The target is a bacterial heme-binding protein.

Target sequence: MEENRMILTDELCDKLCTAALEKSRELGVDVSFAVCDEHGLPRVYRRFGEALVLSITLVAGGYPLFYQGKIAGGIGVGGGTEEEDCAIAEYVVSVFEKLTK

Starting nanobody: QVKLEESGGGLVQAGGSLRLSCAASERSFSKGFYAWFRQAPGAEREFVAVITGRGGRKYYADSVKGRFTISRDNAKVTVYLQMNNLKREDTAVYFCAVMFMYADGEGFFMYMYWGQGTQVTVSS

Computed backbone of the complex, before any changes:
Amino acid sequence: MEENRMILTDELCDKLCTAALEKSRELGVDVSFAVCDEHGLPRVYRRFGEALVLSITLVAGGYPLFYQGKIAGGIGVGGGTEEEDCAIAEYVVSVFEKLTK
Amino acid sequence: QVKLEESGGGLVQAGGSLRLSCAASERSFSKGFYAWFRQAPGAEREFVAVITGRGGRKYYADSVKGRFTISRDNAKVTVYLQMNNLKREDTAVYFCAVMFMYADGEGFFMYMYWGQGTQVTVSS
Repeated sequence: MEENRMILTDELCDKLCTAALEKSRELGVDVSFAVCDEHGLPRVYRRFGEALVLSITLVAGGYPLFYQGKIAGGIGVGGGTEEEDCAIAEYVVSVFEKLTK
Repeated sequence: QVKLEESGGGLVQAGGSLRLSCAASERSFSKGFYAWFRQAPGAEREFVAVITGRGGRKYYADSVKGRFTISRDNAKVTVYLQMNNLKREDTAVYFCAVMFMYADGEGFFMYMYWGQGTQVTVSS
């Protein structure tokens, strides 16, 4: 049987969540942040500060995470403007890429 | 259910070009992330390119950088893959995929929907 290493460890998920928080504070916007695995199952959901409780139903700031040519999971950001959500998500993707080189 | 319909595949001479299209059946997915994957005979499906939400940011596998361009038309909910300077190793079935992410009362979810694929064959 093939054995796949879990890439989205709890430690990595924590670091991605920290990166999301840091960027949201830089932009001055409270957001909700989530990580899911390659099956779409939740790994992290965090509502920062007073982020809007409603509506990450269609997440403009959602990004797949790729590792060695395969999807490892995805992240989502909601609650800010489209530009803010995307900026936070793109920063988190860059952190993922740096940490998983 | 979301349906993705790929088109534009075929036989092409090495050095040539093809443009693949992927049309989604639902306008509500205009904000989705779209990706192209490919699978050569006997190989695992591999990532080719992705175009993100309305910002239109693009990421490419190293093997296709500079040769392939992904783009989208949100009004038509259609994604394109322009493939230039094709090589024999680009021969594969190309699959369109869309990622749709949402939250409901039970959590945050990612769904990936796949097309049926379109064959690209590069001859020498």

All structures and outcomes here are computed, and none has been measured experimentally.

## Mutant 1

The binder swaps are alanine 103 to phenylalanine and phenylalanine 109 to tyrosine, both in CDR3. Ala103 touches target Ile56; Phe109 has no steady partner. Predicted status: affinity improved over the starting design.

Phe103 meets target Tyr45 and Leu54 and forms a backbone hydrogen bond with Thr57, while Tyr109 covers target Pro42. Added aromatic packing probably helps, though neither swap is isolated. This mutant becomes the reference.

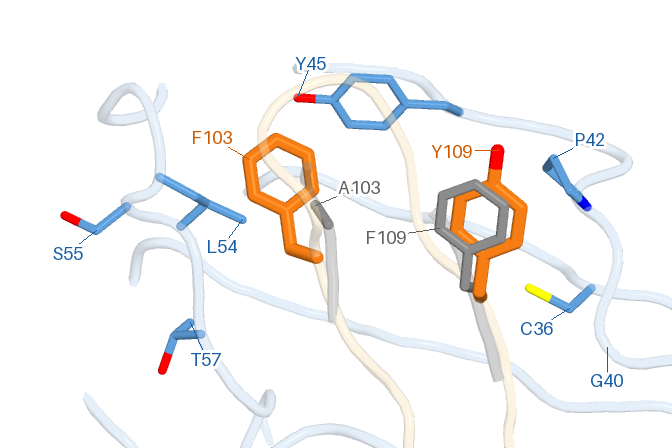
Alanine 103 to phenylalanine and phenylalanine 109 to tyrosine (old gray, new orange), near target Pro42, Tyr45 and Leu54 (blue). Dashes in these pictures mark polar contacts in a single prediction; a bond that most other predictions lack is treated as absent in the text.

## Mutant 2

Phenylalanine 33 to methionine, in CDR1, accompanies phenylalanine 103 to leucine. The first ring contacts target Gly62, Tyr63 and Pro64, the second Tyr45 and Leu54. Given these swaps, the binder is predicted to bind worse than the reference.

Met33 loses target Gly62, and Leu103 loses target Leu54 despite finding other neighbors. Leucine may fill this hydrophobic site less well.

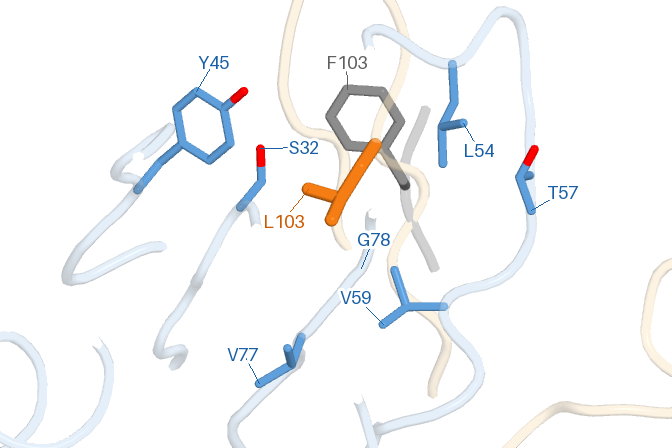
Phenylalanine 103 to leucine, near target Tyr45, Leu54 and Val59.

## Mutant 3

Phenylalanine 33 to proline comes with arginine 54 to asparagine, in CDR2. Phe33 lies along target Gly62 to Pro64; Arg54 touches target Cys86 and salt-bridges Glu82. The modeled complex suggests essentially unchanged binding, so the reference stays.

Pro33 keeps target Pro64, while Asn54 only grazes its neighbors. Either the lost contacts matter little or the swaps offset each other.

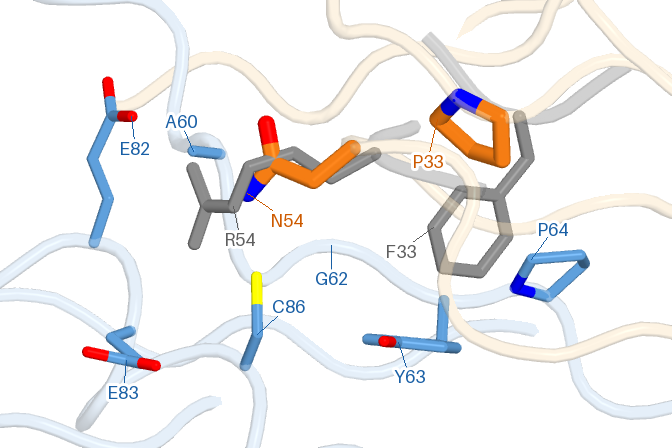
Arginine 54 to asparagine and phenylalanine 33 to proline, near target Pro64 and Glu82.

## Mutant 4

Glycine 53 to serine (CDR2) and glycine 107 to alanine (CDR3) replace binder residues without steady contacts. Predicted status: affinity improved over the reference.

Ser53 brushes target Ala60, Gly62 and Tyr63, and Ala107 still has no partner. Direct contacts explain little; replacing flexible glycines may steady the loops. Both swaps carry forward.

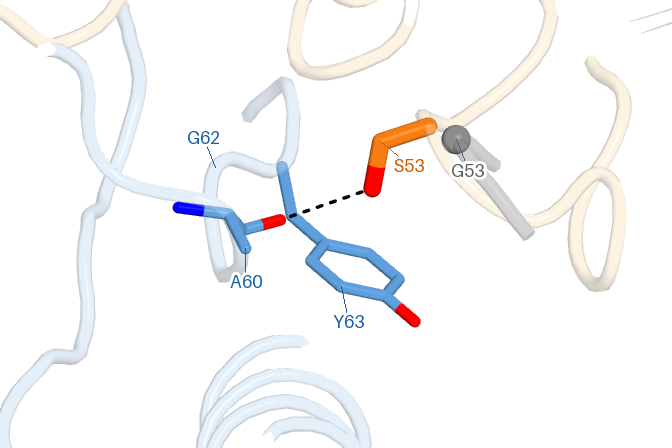
Glycine 53 to serine, near target Ala60, Gly62 and Tyr63.

## Mutant 5

The swaps are arginine 54 to serine and phenylalanine 103 to alanine. Arg54 touches target Cys86, and Phe103 target Tyr45 and Leu54. With both, the binder is expected to bind worse than the reference.

Ser54 only skims target Tyr63. Ala103 retains backbone bonding but loses target Tyr45, suggesting that the ring itself matters.

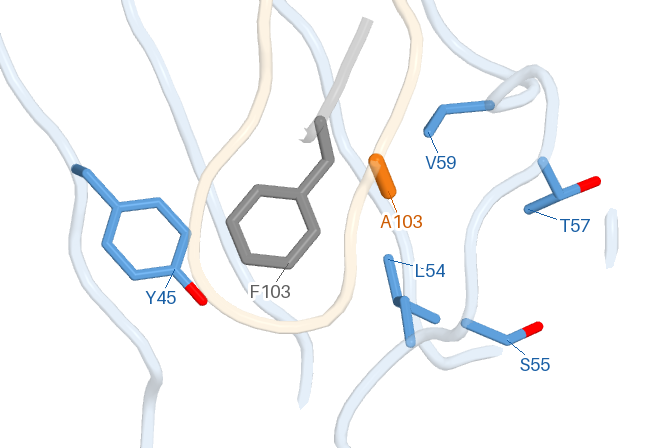
Phenylalanine 103 to alanine, near target Tyr45 and Leu54.

## Mutant 6

This mutant combines serine 28 to asparagine, tyrosine 102 to methionine, phenylalanine 103 to leucine and phenylalanine 108 to aspartate. Ser28 (CDR1) and Tyr102 border target Leu58; both phenylalanines contact target Tyr45 and Leu54. The modeled complex suggests looser binding than the reference.

Asp108 keeps only target Ala34, and Met102 only target Ile56. A charge in hydrophobic surroundings is a plausible cost, although any swap could contribute.

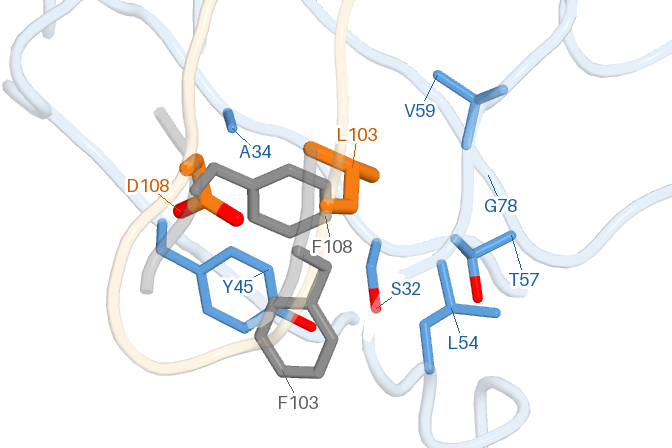
Phenylalanine 103 to leucine and phenylalanine 108 to aspartate, near target Ala34, Tyr45 and Leu54.

## Mutant 7

CDR2 takes valine 50 to aspartate and arginine 57 to glutamine. Val50 grazes target Pro64 and Ile71; Arg57 hydrogen-bonds the target's Glu90 backbone, touches Val93 and salt-bridges Glu97. Predicted status: affinity greatly diminished versus the reference.

No reliable pose emerges, so new contacts are unknown. Burying aspartate beside nonpolar residues may be costly.

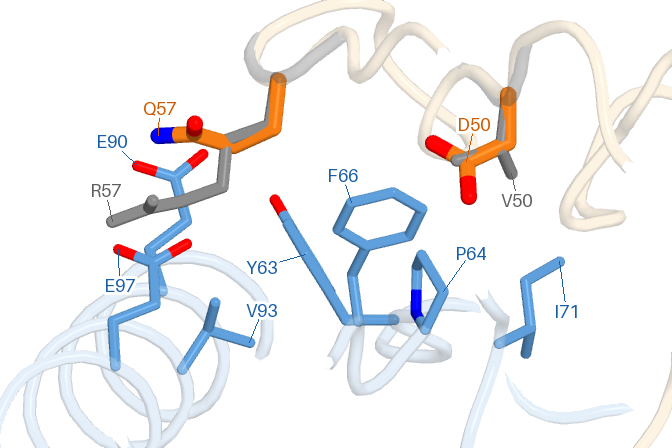
Arginine 57 to glutamine and valine 50 to aspartate, laid onto the reference pose near target Pro64, Ile71 and Glu97.

## Mutant 8

The swaps are phenylalanine 33 to asparagine, alanine 35 to glycine, arginine 57 to glutamine and tyrosine 102 to threonine. Phe33 covers target Gly62 to Pro64, Ala35 (CDR1) lacks a partner, Arg57 pairs with target Glu97, and Tyr102 spans target Ile56 to Leu58. So changed, the binder is predicted to bind worse than the reference.

Asn33 and Gln57 hydrogen-bond target Gly62 and Glu90 respectively; Thr102 keeps only target Leu58. The polar contacts apparently fail to repay the lost packing and salt bridge.

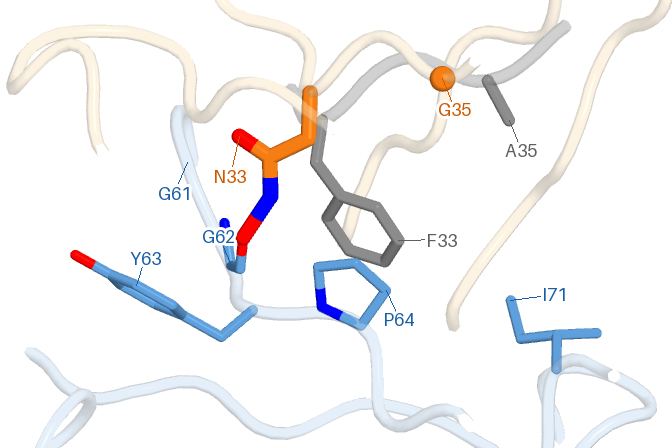
Phenylalanine 33 to asparagine and alanine 35 to glycine, near target Gly62 and Pro64.

## Mutant 9

Phenylalanine 108 to leucine replaces a ring resting against target Ala34, Tyr45, Leu54 and Val59. The modeled complex suggests this loosens binding versus the reference.

Leu108 no longer reaches target Leu54. Being hydrophobic seems insufficient here without the ring's size or flatness.

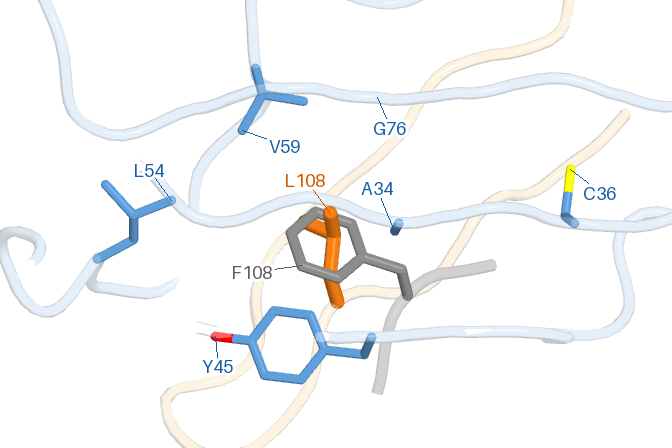
Phenylalanine 108 to leucine, near target Ala34, Tyr45 and Leu54.

## Mutant 10

Phenylalanine 33 to asparagine is paired with glycine 105 to isoleucine, in CDR3. Phe33 covers target Gly62 to Pro64; Gly105 brushes target Ile56. Predicted status: affinity sharply diminished versus the reference.

The pose shifts, with Asn33 bonding the target's Gly62 backbone and Ile105 meeting target Val53. Lost nonpolar packing or a strained CDR3 could be responsible.

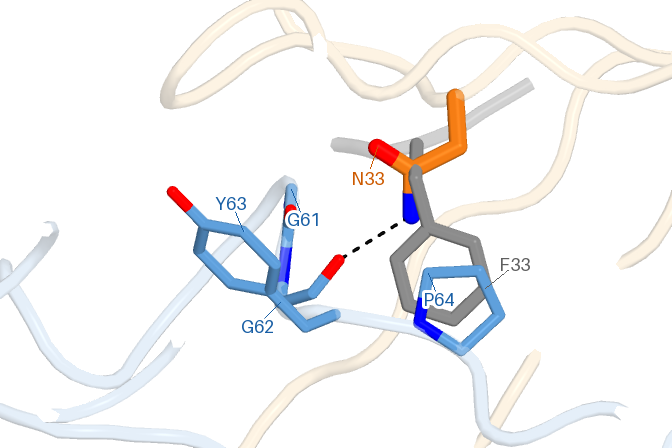
Phenylalanine 33 to asparagine, near target Gly62, Tyr63 and Pro64.

## Mutant 11

Serine 53 to glutamate joins aspartate 104 to glutamate, in CDR3. Ser53 lightly touches target Ala60, Gly62 and Tyr63, and Asp104 grazes target Ile56. Given both, the binder is expected to bind worse than the reference.

Glu104 skims target Leu54 and Ser55. Glu53 sits near target Glu82, where like charges probably repel.

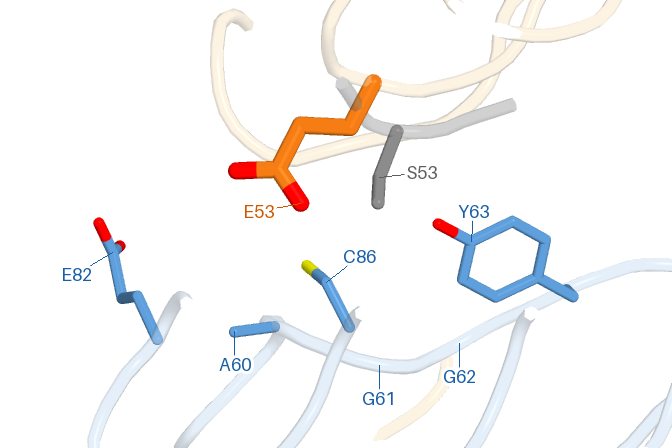
Serine 53 to glutamate, near target Tyr63 and Glu82.

## Mutant 12

The single swap is methionine 101 to leucine, in CDR3. Met101 nestles among target Cys36, Gly62, Ile75 and Gly76, with a backbone bond to Val59. The modeled complex suggests much looser binding than the reference.

Leu101 keeps that bond but loses target Cys36 and Gly62. A branched side chain probably fits poorly where flexible methionine can thread.

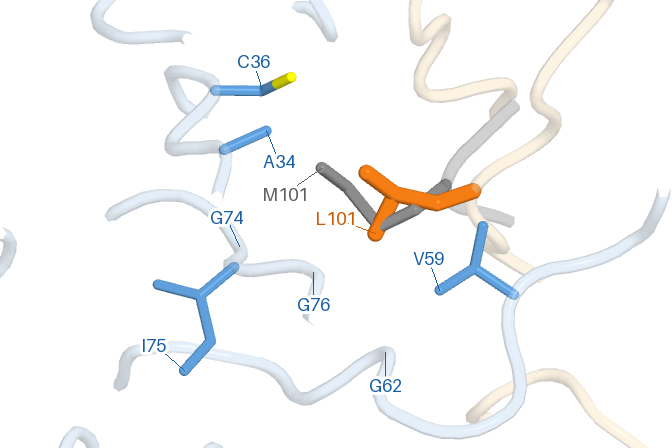
Methionine 101 to leucine, near target Cys36, Gly62 and Ile75.

## Mutant 13

CDR2 takes threonine 52 to asparagine and arginine 57 to tryptophan; CDR3 takes methionine 99 to isoleucine and glutamate 106 to glycine. Thr52 touches target Tyr63 and Pro64, Arg57 target Glu90, Val93 and Glu97, and Met99 target Ile71; Glu106 grazes target Tyr45. Predicted status: affinity improved over the reference.

In a shifted pose, Asn52 hydrogen-bonds target Tyr63, Trp57 lies across target Tyr63, Glu90 and Val93, and Ile99 meets target Pro64. Enclosing this patch may outweigh the lost Glu97 salt bridge, though no swap earns individual credit. All four carry forward.

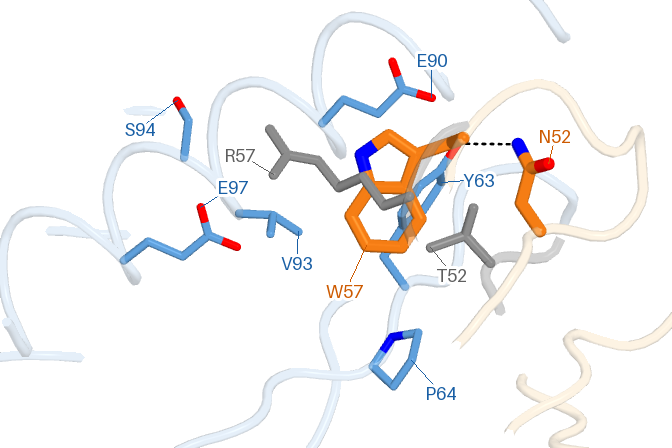
Arginine 57 to tryptophan and threonine 52 to asparagine, near target Tyr63, Glu90 and Val93.

## Mutant 14

The swaps are tryptophan 57 to phenylalanine, tyrosine 59 to serine, phenylalanine 100 to tryptophan and tyrosine 102 to arginine. Trp57 covers target Tyr63, Glu90 and Val93, Tyr59 target Phe66 and Glu97, and the other two target Leu58. With these, the binder is predicted to bind far worse than the reference.

Phe57 loses target Val93 and Ser59 loses target Phe66, while the Leu58 contacts persist. Thinner CDR2 packing is a plausible cause.

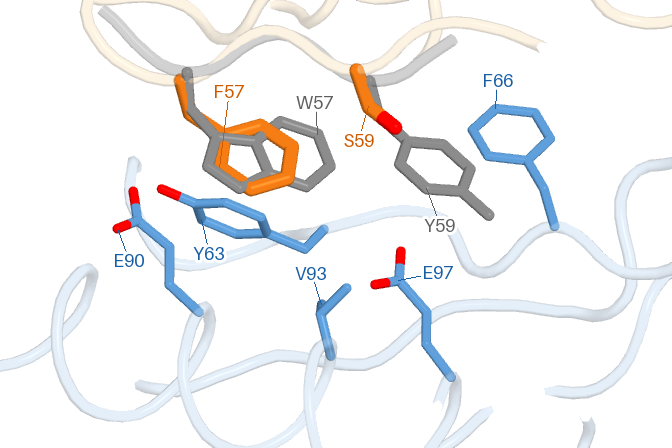
Tryptophan 57 to phenylalanine and tyrosine 59 to serine, near target Phe66 and Val93.

## Mutant 15

Phenylalanine 103 to leucine accompanies tyrosine 109 to proline. Phe103 now sits among target Ala34, Tyr45, Leu54, Val59, Gly76 and Val77; Tyr109 covers target Pro42. The modeled complex suggests looser binding than the reference.

Leu103 loses target Ala34, Gly76 and Val77, and Pro109 leaves target Pro42. Binder Met110 also loses its backbone bond to target Gly40. An underfilled pocket and a distorted backbone may both contribute.

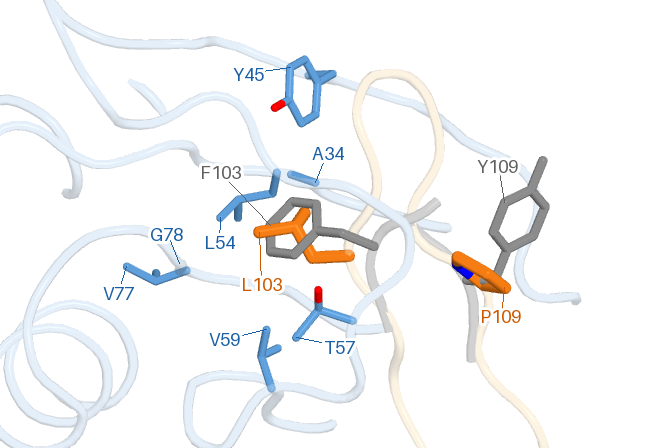
Phenylalanine 103 to leucine and tyrosine 109 to proline, with target Ala34, Tyr45 and Val77.

## Mutant 16

Phenylalanine 33 to proline, alone, replaces the ring along target Gly62, Tyr63 and Pro64. Predicted status: affinity improved over the reference.

Pro33 touches only target Pro64, but binder Asn52 gains packing against target Tyr63, and binder Arg54 bonds the target's Glu82 backbone. Compact, nonpolar proline may let CDR2 settle closer. Mutant 3 lacks Arg54 and the later swaps, perhaps explaining its neutral result. Proline carries forward.

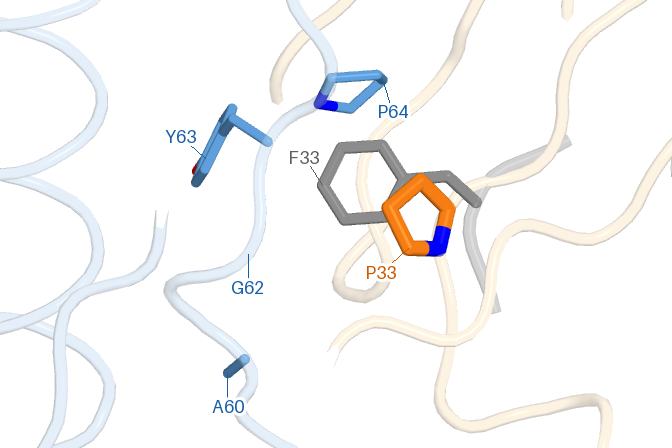
Phenylalanine 33 to proline, near target Tyr63 and Pro64.

## Mutant 17

Glycine 32 to tyrosine, in CDR1, joins phenylalanine 108 to leucine. Gly32 has no steady partner; Phe108 now contacts target Ala34, Cys36, Ile75 and Gly76. Given both, the binder is expected to bind worse than the reference.

Tyr32 reaches target Leu58, and Leu108 keeps the ring's partners. However, binder Phe100 loses target Leu58, and binder Met101 its bond to target Val59. Tyrosine may crowd CDR3, and leucine alone is already unfavorable in mutant 9.

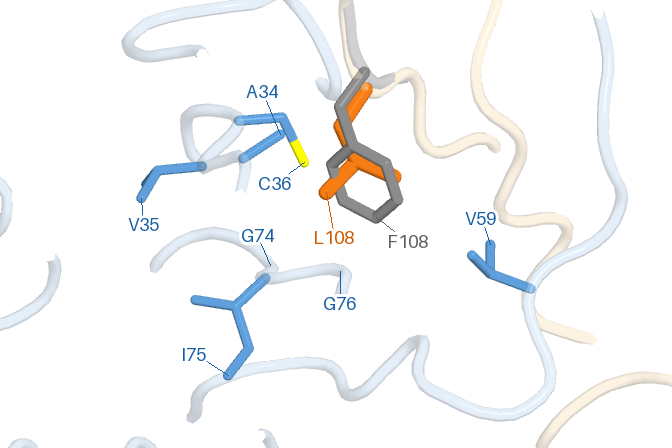
Phenylalanine 108 to leucine, near target Ala34, Cys36 and Ile75.

## What the predictions favor

Mutant 16 is best overall, with a confidently modeled interface and far better predicted binding than the start.

Final sequence: QVKLEESGGGLVQAGGSLRLSCAASERSFSKGPYAWFRQAPGAEREFVAVINSRGGWKYYADSVKGRFTISRDNAKVTVYLQMNNLKREDTAVYFCAVIFMYFDGGAFYMYMYWGQGTQVTVSS

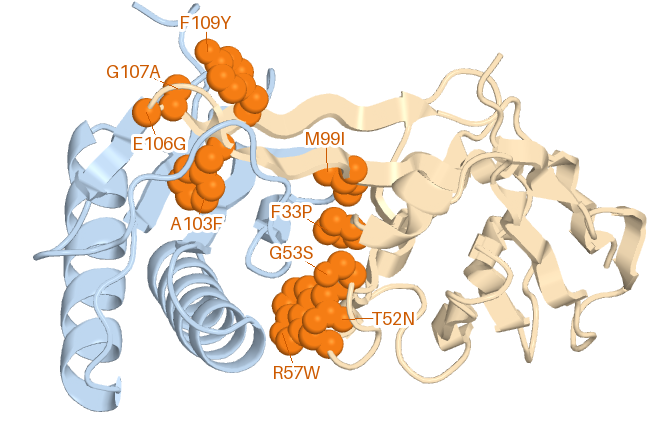
The final complex, target pale blue and binder pale orange, with side chains changed from the start as orange spheres.

The predictions favor a hydrophobic CDR3 against the target's strands: unbranched methionine at binder position 101, phenylalanines at 103 and 108, and tyrosine at 109 over target Pro42. Backbone hydrogen bonds to target Gly40, Ile56, Thr57 and Val59 secure this loop.

Around target Tyr63 and Pro64, they favor compact proline at binder position 33 and, as a group, Asn52, Trp57 and Ile99. Binder aromatics Phe37, Phe47 and Tyr59 surround target Phe66, and binder Glu44 pairs with target Lys70.

The clearest swaps to avoid are leucine at binder positions 101 and 108. Combined swaps also argue against smaller residues at 103, asparagine at 33, shrinking the aromatics at 57 and 59, and acidic side chains facing nonpolar surface (50, 108) or target Glu82 (53).